# A nanobody against a cellobiose-specific PTS IIA component

Target, the PTS system cellobiose-specific IIA component from Chloroflexota: MTDFNEWEQTLFQLILHAGSARSFAKEAAEYAENYQWEDAEKSLQQANDEQTQAHKINTSIITKAARGEDVPFSVLLVHSLDLLMLAWAEIDNTEQVIRMNKRIETLEKEVAKCQNQQSKK

Starting nanobody: QVQLQESGGGLVQAGGSLRLSCAASGNSRIINNMGWYRQAPGKEREFVAAIIDDGSTYYADSVKGRFTISRDNAKNTVYLQMNSLKPEDTAVYYCASGAKGYWGQGTQVTVSS

Folding the sequences together gives this model.
Amino acid sequence: MTDFNEWEQTLFQLILHAGSARSFAKEAAEYAENYQWEDAEKSLQQANDEQTQAHKINTSIITKAARGEDVPFSVLLVHSLDLLMLAWAEIDNTEQVIRMNKRIETLEKEVAKCQNQQSKK
Amino acid sequence: QVQLQESGGGLVQAGGSLRLSCAASGNSRIINNMGWYRQAPGKEREFVAAIIDDGSTYYADSVKGRFTISRDNAKNTVYLQMNSLKPEDTAVYYCASGAKGYWGQGTQVTVSS
Repeated sequence: MTDFNEWEQTLFQLILHAGSARSFAKEAAEYAENYQWEDAEKSLQQANDEQTQAHKINTSIITKAARGEDVPFSVLLVHSLDLLMLAWAEIDNTEQVIRMNKRIETLEKEVAKCQNQQSKK
Repeated sequence: QVQLQESGGGLVQAGGSLRLSCAASGNSRIINNMGWYRQAPGKEREFVAAIIDDGSTYYADSVKGRFTISRDNAKNTVYLQMNSLKPEDTAVYYCASGAKGYWGQGTQVTVSS
């Protein structure tokens, strides 16, 4: 296997893992918006698992560069790193969405209790 | 549980065409980030094509211009249209999600000279 072919395969793996991490994070946020907490946490775990795989690939690239090894520059490399950063941001955003919807659900329950008490005579 | 199932392989003469399908079950988002890989006898598995969430597509240089990856969300299926097939394309073709360990069982493509 040539160095270029192996390098190309590495970048495609990074792209796919980062894309999957983003998709699972979006799924977790959708579950959280519907107060489906077990499903949200399951999807978020899948997002983190994909992010971990993408991060391992990125770490190997950084390690090669730090050792002075030749790391080919390309538009594909830049694109793959962009998708990795978007995956990190999407997961962070989803964690915030989960926290906010937990507070919203609690507040909605408290408002309902207040409305029930106000309707009694 | 996520399951991927490839189909559409077979024997074809050089210059011919095949369309591979990868149907996903259990999680509809699995097809958002899918890749096709192939493995010829005695060789390592290699990347062929990928499609990601925003619809962007990626191809190995060896198949660029001949193969097209596409997605049908309504059918929860990803396709690989393979045109101008060469004997060098003979391999078992696998679809895979970006998720660790989510691979199909493979479909054989044989291109006779």

The target site is helical. It includes a hydrophobic patch (Phe12, Ile15, Leu16, Leu76 and Leu83, around His79) and a more polar stretch from Ser20 to Glu30, with Gln46 and Glu50 nearby. All structures and outcomes here come from computation, and none from experiment.

Residues are numbered sequentially along each chain, not by an antibody scheme. Replacements are always in the nanobody, and each mutant is compared with the working design, the best so far.

## The loops and the polar stretch

What does I30S/N32D/G98R do in CDR1 and CDR3?

Prediction: It ranks higher and becomes the working design. The pose shifts. Gly98 offered only a backbone hydrogen bond to target His17, whereas Arg98 lies along target Ser20, Ser23 and Phe24 and forms a salt bridge with Glu27. A long, positively charged side chain plausibly suits this path. Binder Asp32 hydrogen-bonds to target Ser23, which Asn32 only grazed, and position 30 makes no lasting contact either way.

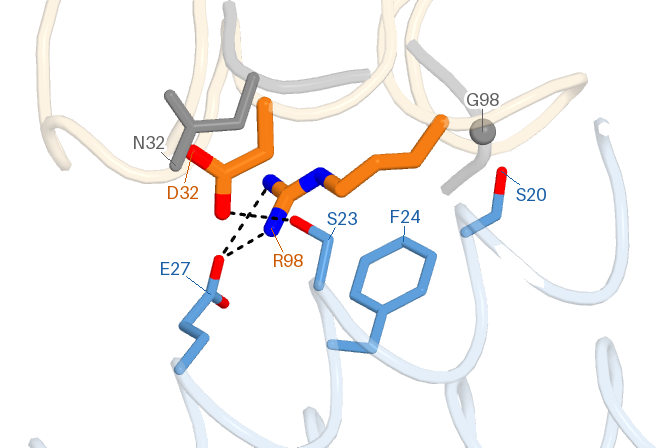
G98R and N32D near target Ser20, Ser23, Phe24 and Glu27, with the old binder laid onto the new pose (old side chains gray, new ones orange, target residues blue). These views use one predicted model apiece and draw its polar contacts as dashes; only those that persist from model to model count as bonds in the text.

How does N33T/Y58K/Y59R, in CDR1 and CDR2, fare?

Prediction: It ranks far lower, and no reliable pose emerges. Binder Asn33 had hydrogen-bonded to target Ser20 and the Leu16 backbone. Tyr58 had covered target Phe12, Ile15, Leu76 and His79, while Tyr59 hardly reached the target. A charged lysine on that hydrophobic patch is one possible cause.

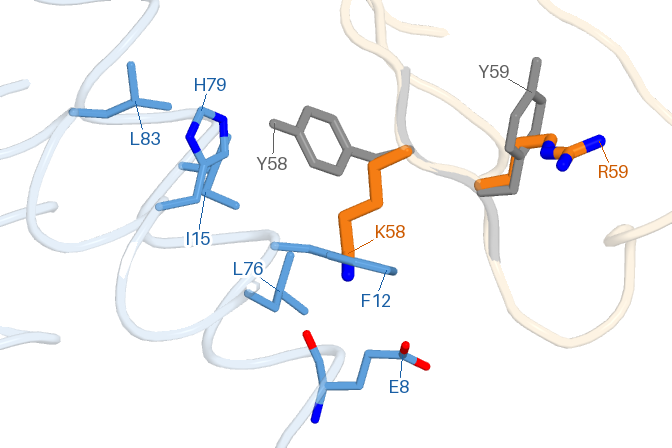
Y58K and Y59R laid onto the earlier pose, near target Phe12, Ile15, Leu76 and His79.

What about R29V/D53N/D54I, in the same loops?

Prediction: This mutant is expected to hurt badly, and cannot be placed with confidence. Binder Arg29 had formed a salt bridge with target Glu30, and Asp53 had paired with target Arg22 and Lys26. Asp54 only brushed target His79. Neutral side chains cannot keep those charge pairs, which may explain the fall.

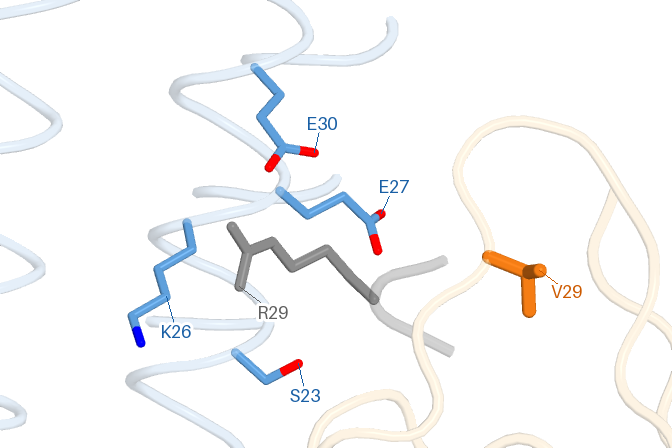
R29V laid onto the earlier pose, beside target Ser23, Lys26, Glu27 and Glu30.

What happens with I52Y/R98H, in CDR2 and CDR3?

Prediction: The rank drops steeply and the pose becomes uncertain. Binder Ile52 had rested on target Leu83, where tyrosine may be too bulky. Histidine at 98 is shorter than arginine and mostly uncharged, so it is unlikely to keep the salt bridge to target Glu27.

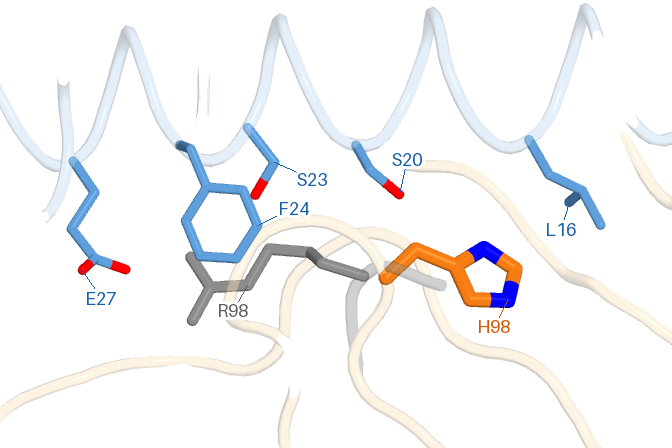
R98H laid onto the earlier pose, near target Ser20, Ser23, Phe24 and Glu27.

## CDR3 and its neighbours

Does M34V/G101N, in CDR1 and CDR3, change the ranking?

Prediction: It ranks higher and is carried forward. Gly101 scarcely met target Phe24, but Asn101 sits against the ring and hydrogen-bonds to target Glu50. A small amide seems to suit this border between aromatic and acidic surface. Position 34 has no steady contact before or after, though Val34 could contribute indirectly.

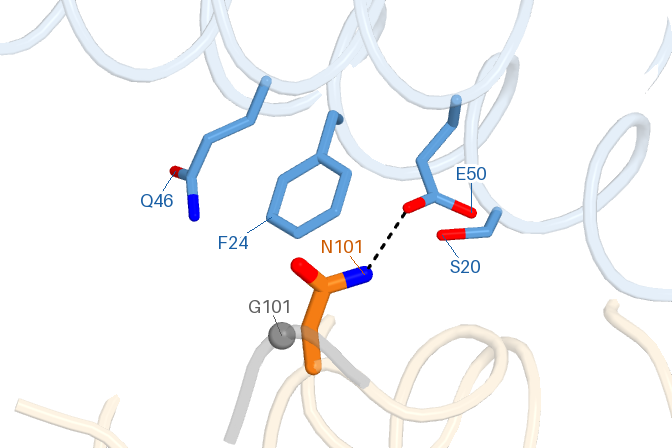
G101N beside target Phe24, Gln46 and Glu50.

Where does Y58P/A99N, in CDR2 and CDR3, land?

Prediction: It ranks lower. Binder Pro58 keeps only target Phe12, giving up the tyrosine's contacts with Ile15, Leu76 and His79. Asn99 stays on target Leu16, as Ala99 did, and adds hydrogen bonds to His17 and Ser20. The reduced cover of the hydrophobic patch may outweigh these gains.

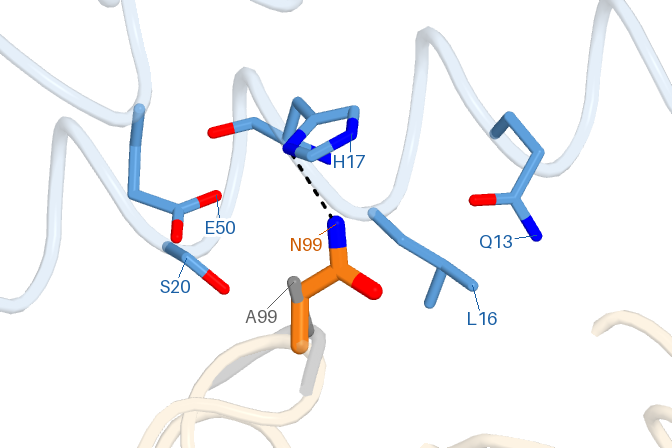
A99N near target Leu16, His17 and Ser20.

What follows from D32N/D53E/N101G, one replacement in each CDR?

Prediction: It ranks much lower, without a dependable pose. Binder positions 32 and 101 return to their starting residues, which lacked the hydrogen bonds to target Ser23 and Glu50. Glu53 retains its negative charge, but its extra length may fit target Arg22 and Lys26 less well.

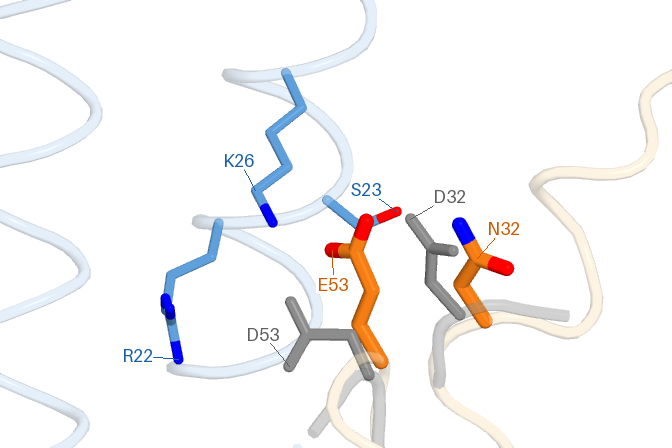
D53E and D32N near target Arg22, Ser23 and Lys26.

How does Y59P/A99W/N101I compare?

Prediction: These replacements are expected to hurt considerably. Binder Trp99 reaches further than alanine, touching target Gln13, Leu16, His17 and Glu50. Ile101 keeps target Phe24 but cannot hydrogen-bond to Glu50, and binder Tyr102 loses its contact with Phe24. Pro59 remains at the fringe, though proline may strain its strand. The contacts do not fully explain so large a drop.

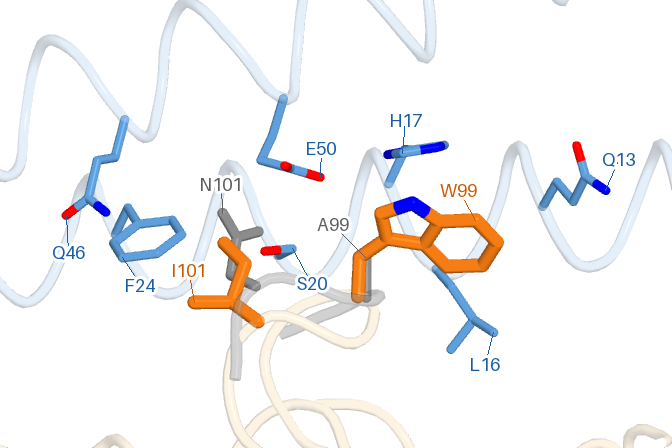
A99W and N101I near target Gln13, Leu16, His17, Phe24 and Glu50.

What is the effect of R98F/Y102D in CDR3?

Prediction: It falls far below the working design. Binder Phe98 lies on target Gln13, Leu16 and His17, leaving the arginine's path to Glu27. Asp102 loses the tyrosine's contact with target Phe24 and its hydrogen bond to Gln46. Binder Asn101 also leaves Phe24, so CDR3 appears to release this part of the site.

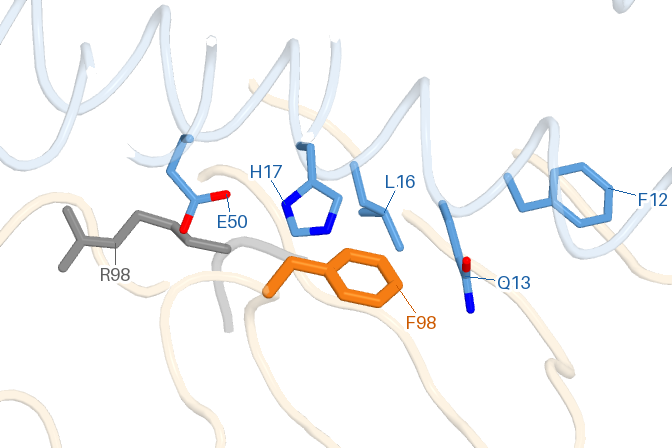
R98F near target Gln13, Leu16 and His17, with the old binder laid onto the new pose.

## The loops around Ser23 and His79

What does R29S/D53W/R98L do across the CDRs?

Prediction: It ranks far lower, with no trustworthy placement. The replaced residues had formed salt bridges from binder Arg29 to target Glu30, from Asp53 to Arg22 and Lys26, and from Arg98 to Glu27. Losing this charge matching is a likely cause, though the individual shares are unknown.

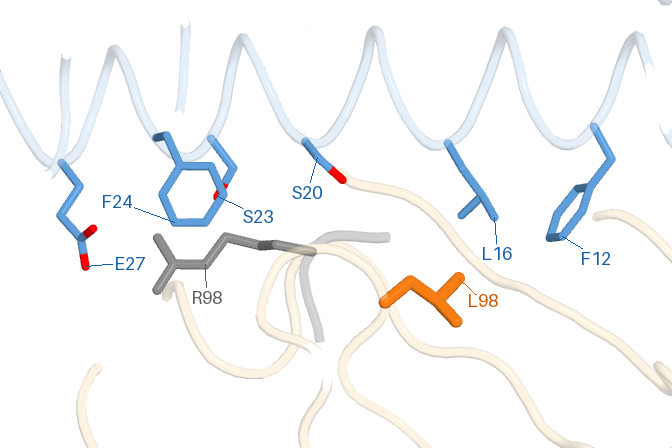
R98L near target Ser20, Ser23, Phe24 and Glu27.

And D32Y/S56R, in CDR1 and CDR2?

Prediction: A large drop in rank results, and the pose is unresolved. Binder Asp32 had hydrogen-bonded to target Ser23, and Ser56 had sat just within reach of His79. Both new side chains are much larger and may crowd the interface. Arg56 could also be repelled by target Arg22.

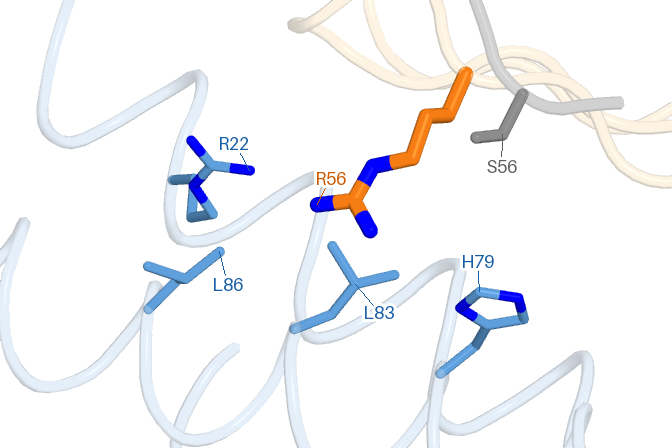
S56R near target Arg22, His79, Leu83 and Leu86.

What if D32N/R98G/N101G restores starting residues?

Prediction: The mutant ranks lower. Binder Asn32 only skims target Ser23, Gly98 loses Phe24 and Glu27, and Gly101 has no steady partner. A pose survives here but not in D32N/D53E/N101G, which casts suspicion on Glu53, although the mutants also differ at position 98.

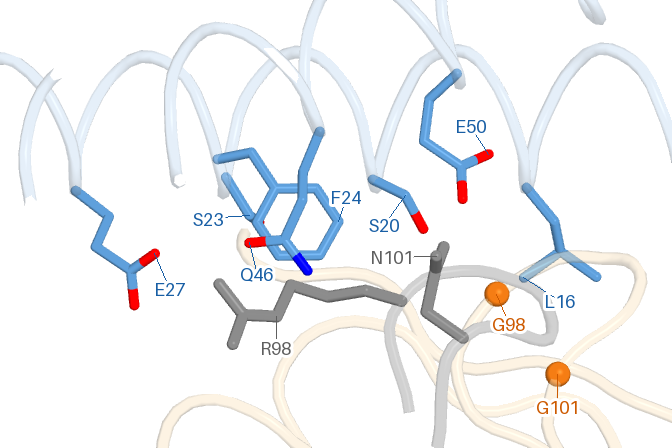
R98G and N101G near target Ser20, Phe24, Glu27 and Glu50.

How does Y58V/Y59F/R98L, in CDR2 and CDR3, rank?

Prediction: It ranks much lower, and its position on the target is uncertain. Valine offers less reach over the hydrophobic patch than binder Tyr58, and Leu98 cannot pair with target Glu27. Either could matter, whereas Phe59 is a mild change at a peripheral position.

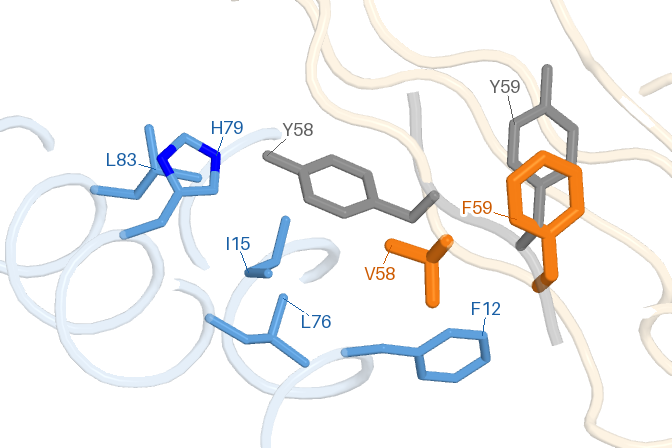
Y58V and Y59F near target Phe12, Ile15, Leu76 and His79.

## CDR3 and the edges of the site

What does R98G/N101G do when binder Asp32 stays?

Prediction: It is expected to hurt. The glycines give up the side-chain contacts with target Phe24, Glu27 and Glu50. Because the rank falls even with Asp32 present, this CDR3 pair matters in its own right, though its members are not separated.

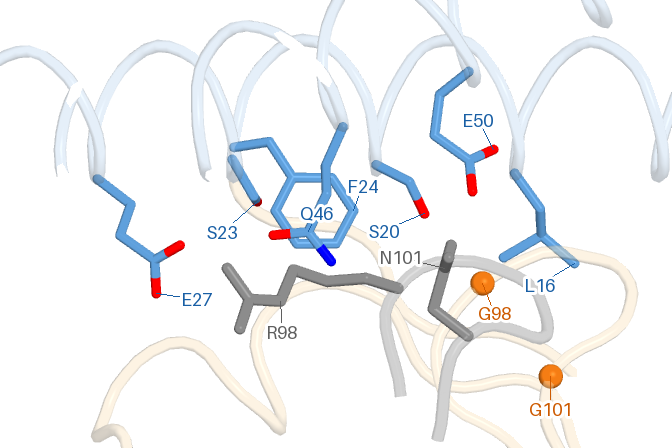
R98G and N101G beside target Ser23, Phe24, Glu27 and Glu50.

What comes of A99N/N101L/Y102F in CDR3?

Prediction: The working design ranks above it. Binder Asn99 adds a hydrogen bond to target His17, but Leu101, while still on Phe24, loses the one to Glu50. Phe102 lacks the hydroxyl that could bond to target Gln46 and makes no lasting contact. This edge seems to need polar groups as well as packing.

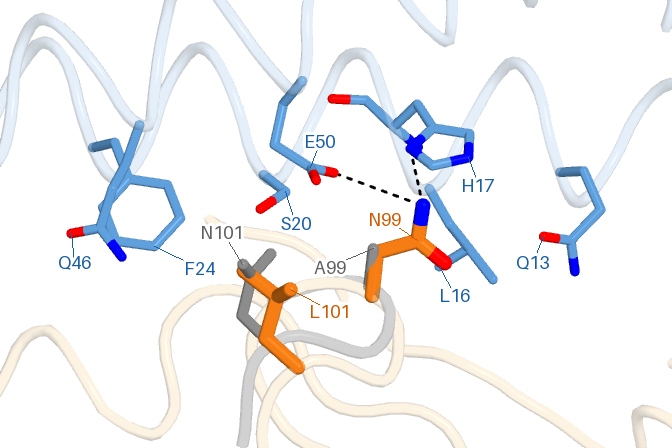
A99N and N101L near target His17, Phe24, Gln46 and Glu50.

How does R29Q/Y59E/R98Y fare across the loops?

Prediction: It ranks far lower. Binder Gln29 touches target Glu27 but loses the salt bridge to Glu30. Tyr98, like Phe98, settles on target Gln13, Leu16 and His17, away from Glu27. Glu59 lies at the margin near target Glu8, a like charge. The lost salt bridges offer a plausible explanation.

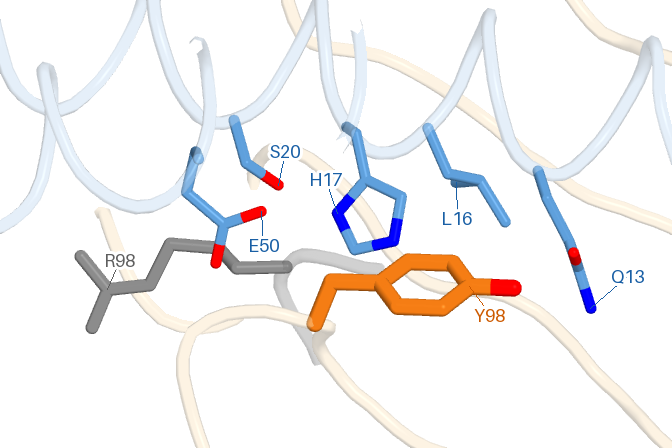
R98Y near target Gln13, Leu16 and His17, with the old binder laid onto the new pose.

What does S56T/Y58L/A99H do in CDR2 and CDR3?

Prediction: It ranks higher and becomes the working design. Binder Leu58 covers target Phe12, Ile15 and Leu16, giving up the tyrosine's contacts with Leu76 and His79. Thr56 rests on target His79 and hydrogen-bonds to it, where serine hardly reached, and binder Asp54 bonds to it too. His99 keeps the alanine's packing and adds hydrogen bonds to target Gln13, His17 and Ser20. The tyrosine's roles seem to be shared out, but no single replacement can be credited.

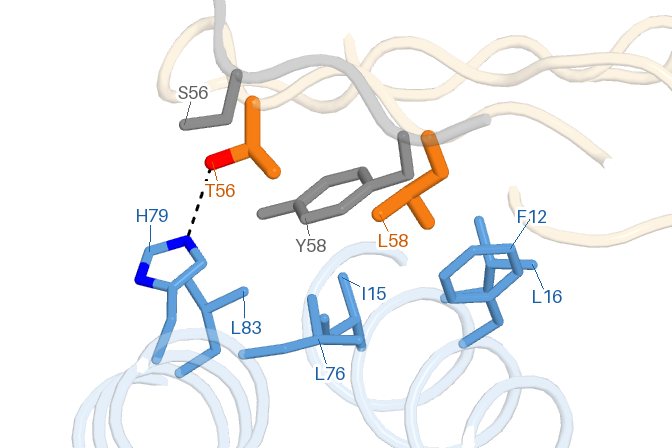
Y58L and S56T near target Phe12, Ile15, Leu16 and His79.

## The whole interface

The best design carries I30S/N32D/M34V/S56T/Y58L/G98R/A99H/G101N. It ranks far above the start, and its interface is predicted with confidence.

Final nanobody: QVQLQESGGGLVQAGGSLRLSCAASGNSRSIDNVGWYRQAPGKEREFVAAIIDDGTTLYADSVKGRFTISRDNAKNTVYLQMNSLKPEDTAVYYCASRHKNYWGQGTQVTVSS

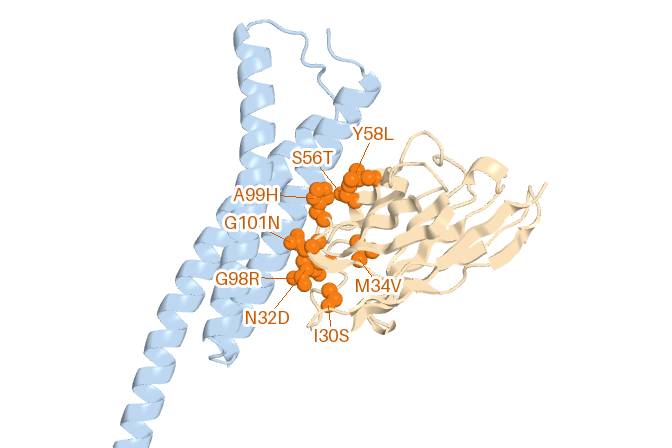
The whole final complex, with the target pale blue, the binder pale orange and side chains that differ from the start as orange spheres.

The predictions favor matched charges along the polar stretch: binder Arg98 for target Glu27, Arg29 for Glu30, and Asp53 for Arg22 and Lys26. On the hydrophobic patch they favor binder Phe47, Ile52 and Leu58, with Thr56 and Asp54 bonding to target His79. Elsewhere they favor side chains that both pack and hydrogen-bond: binder Asp32 at target Ser23, Asn33 at Gly19, His99 at Gln13 and His17, and Asn101 and Tyr102 between Phe24, Gln46 and Glu50.

The changes to avoid are inferred from combined replacements. They include removing those salt bridges, putting lysine, proline or valine at binder position 58, placing bulky residues at 32 and 56, and stripping the polar groups from 101 and 102.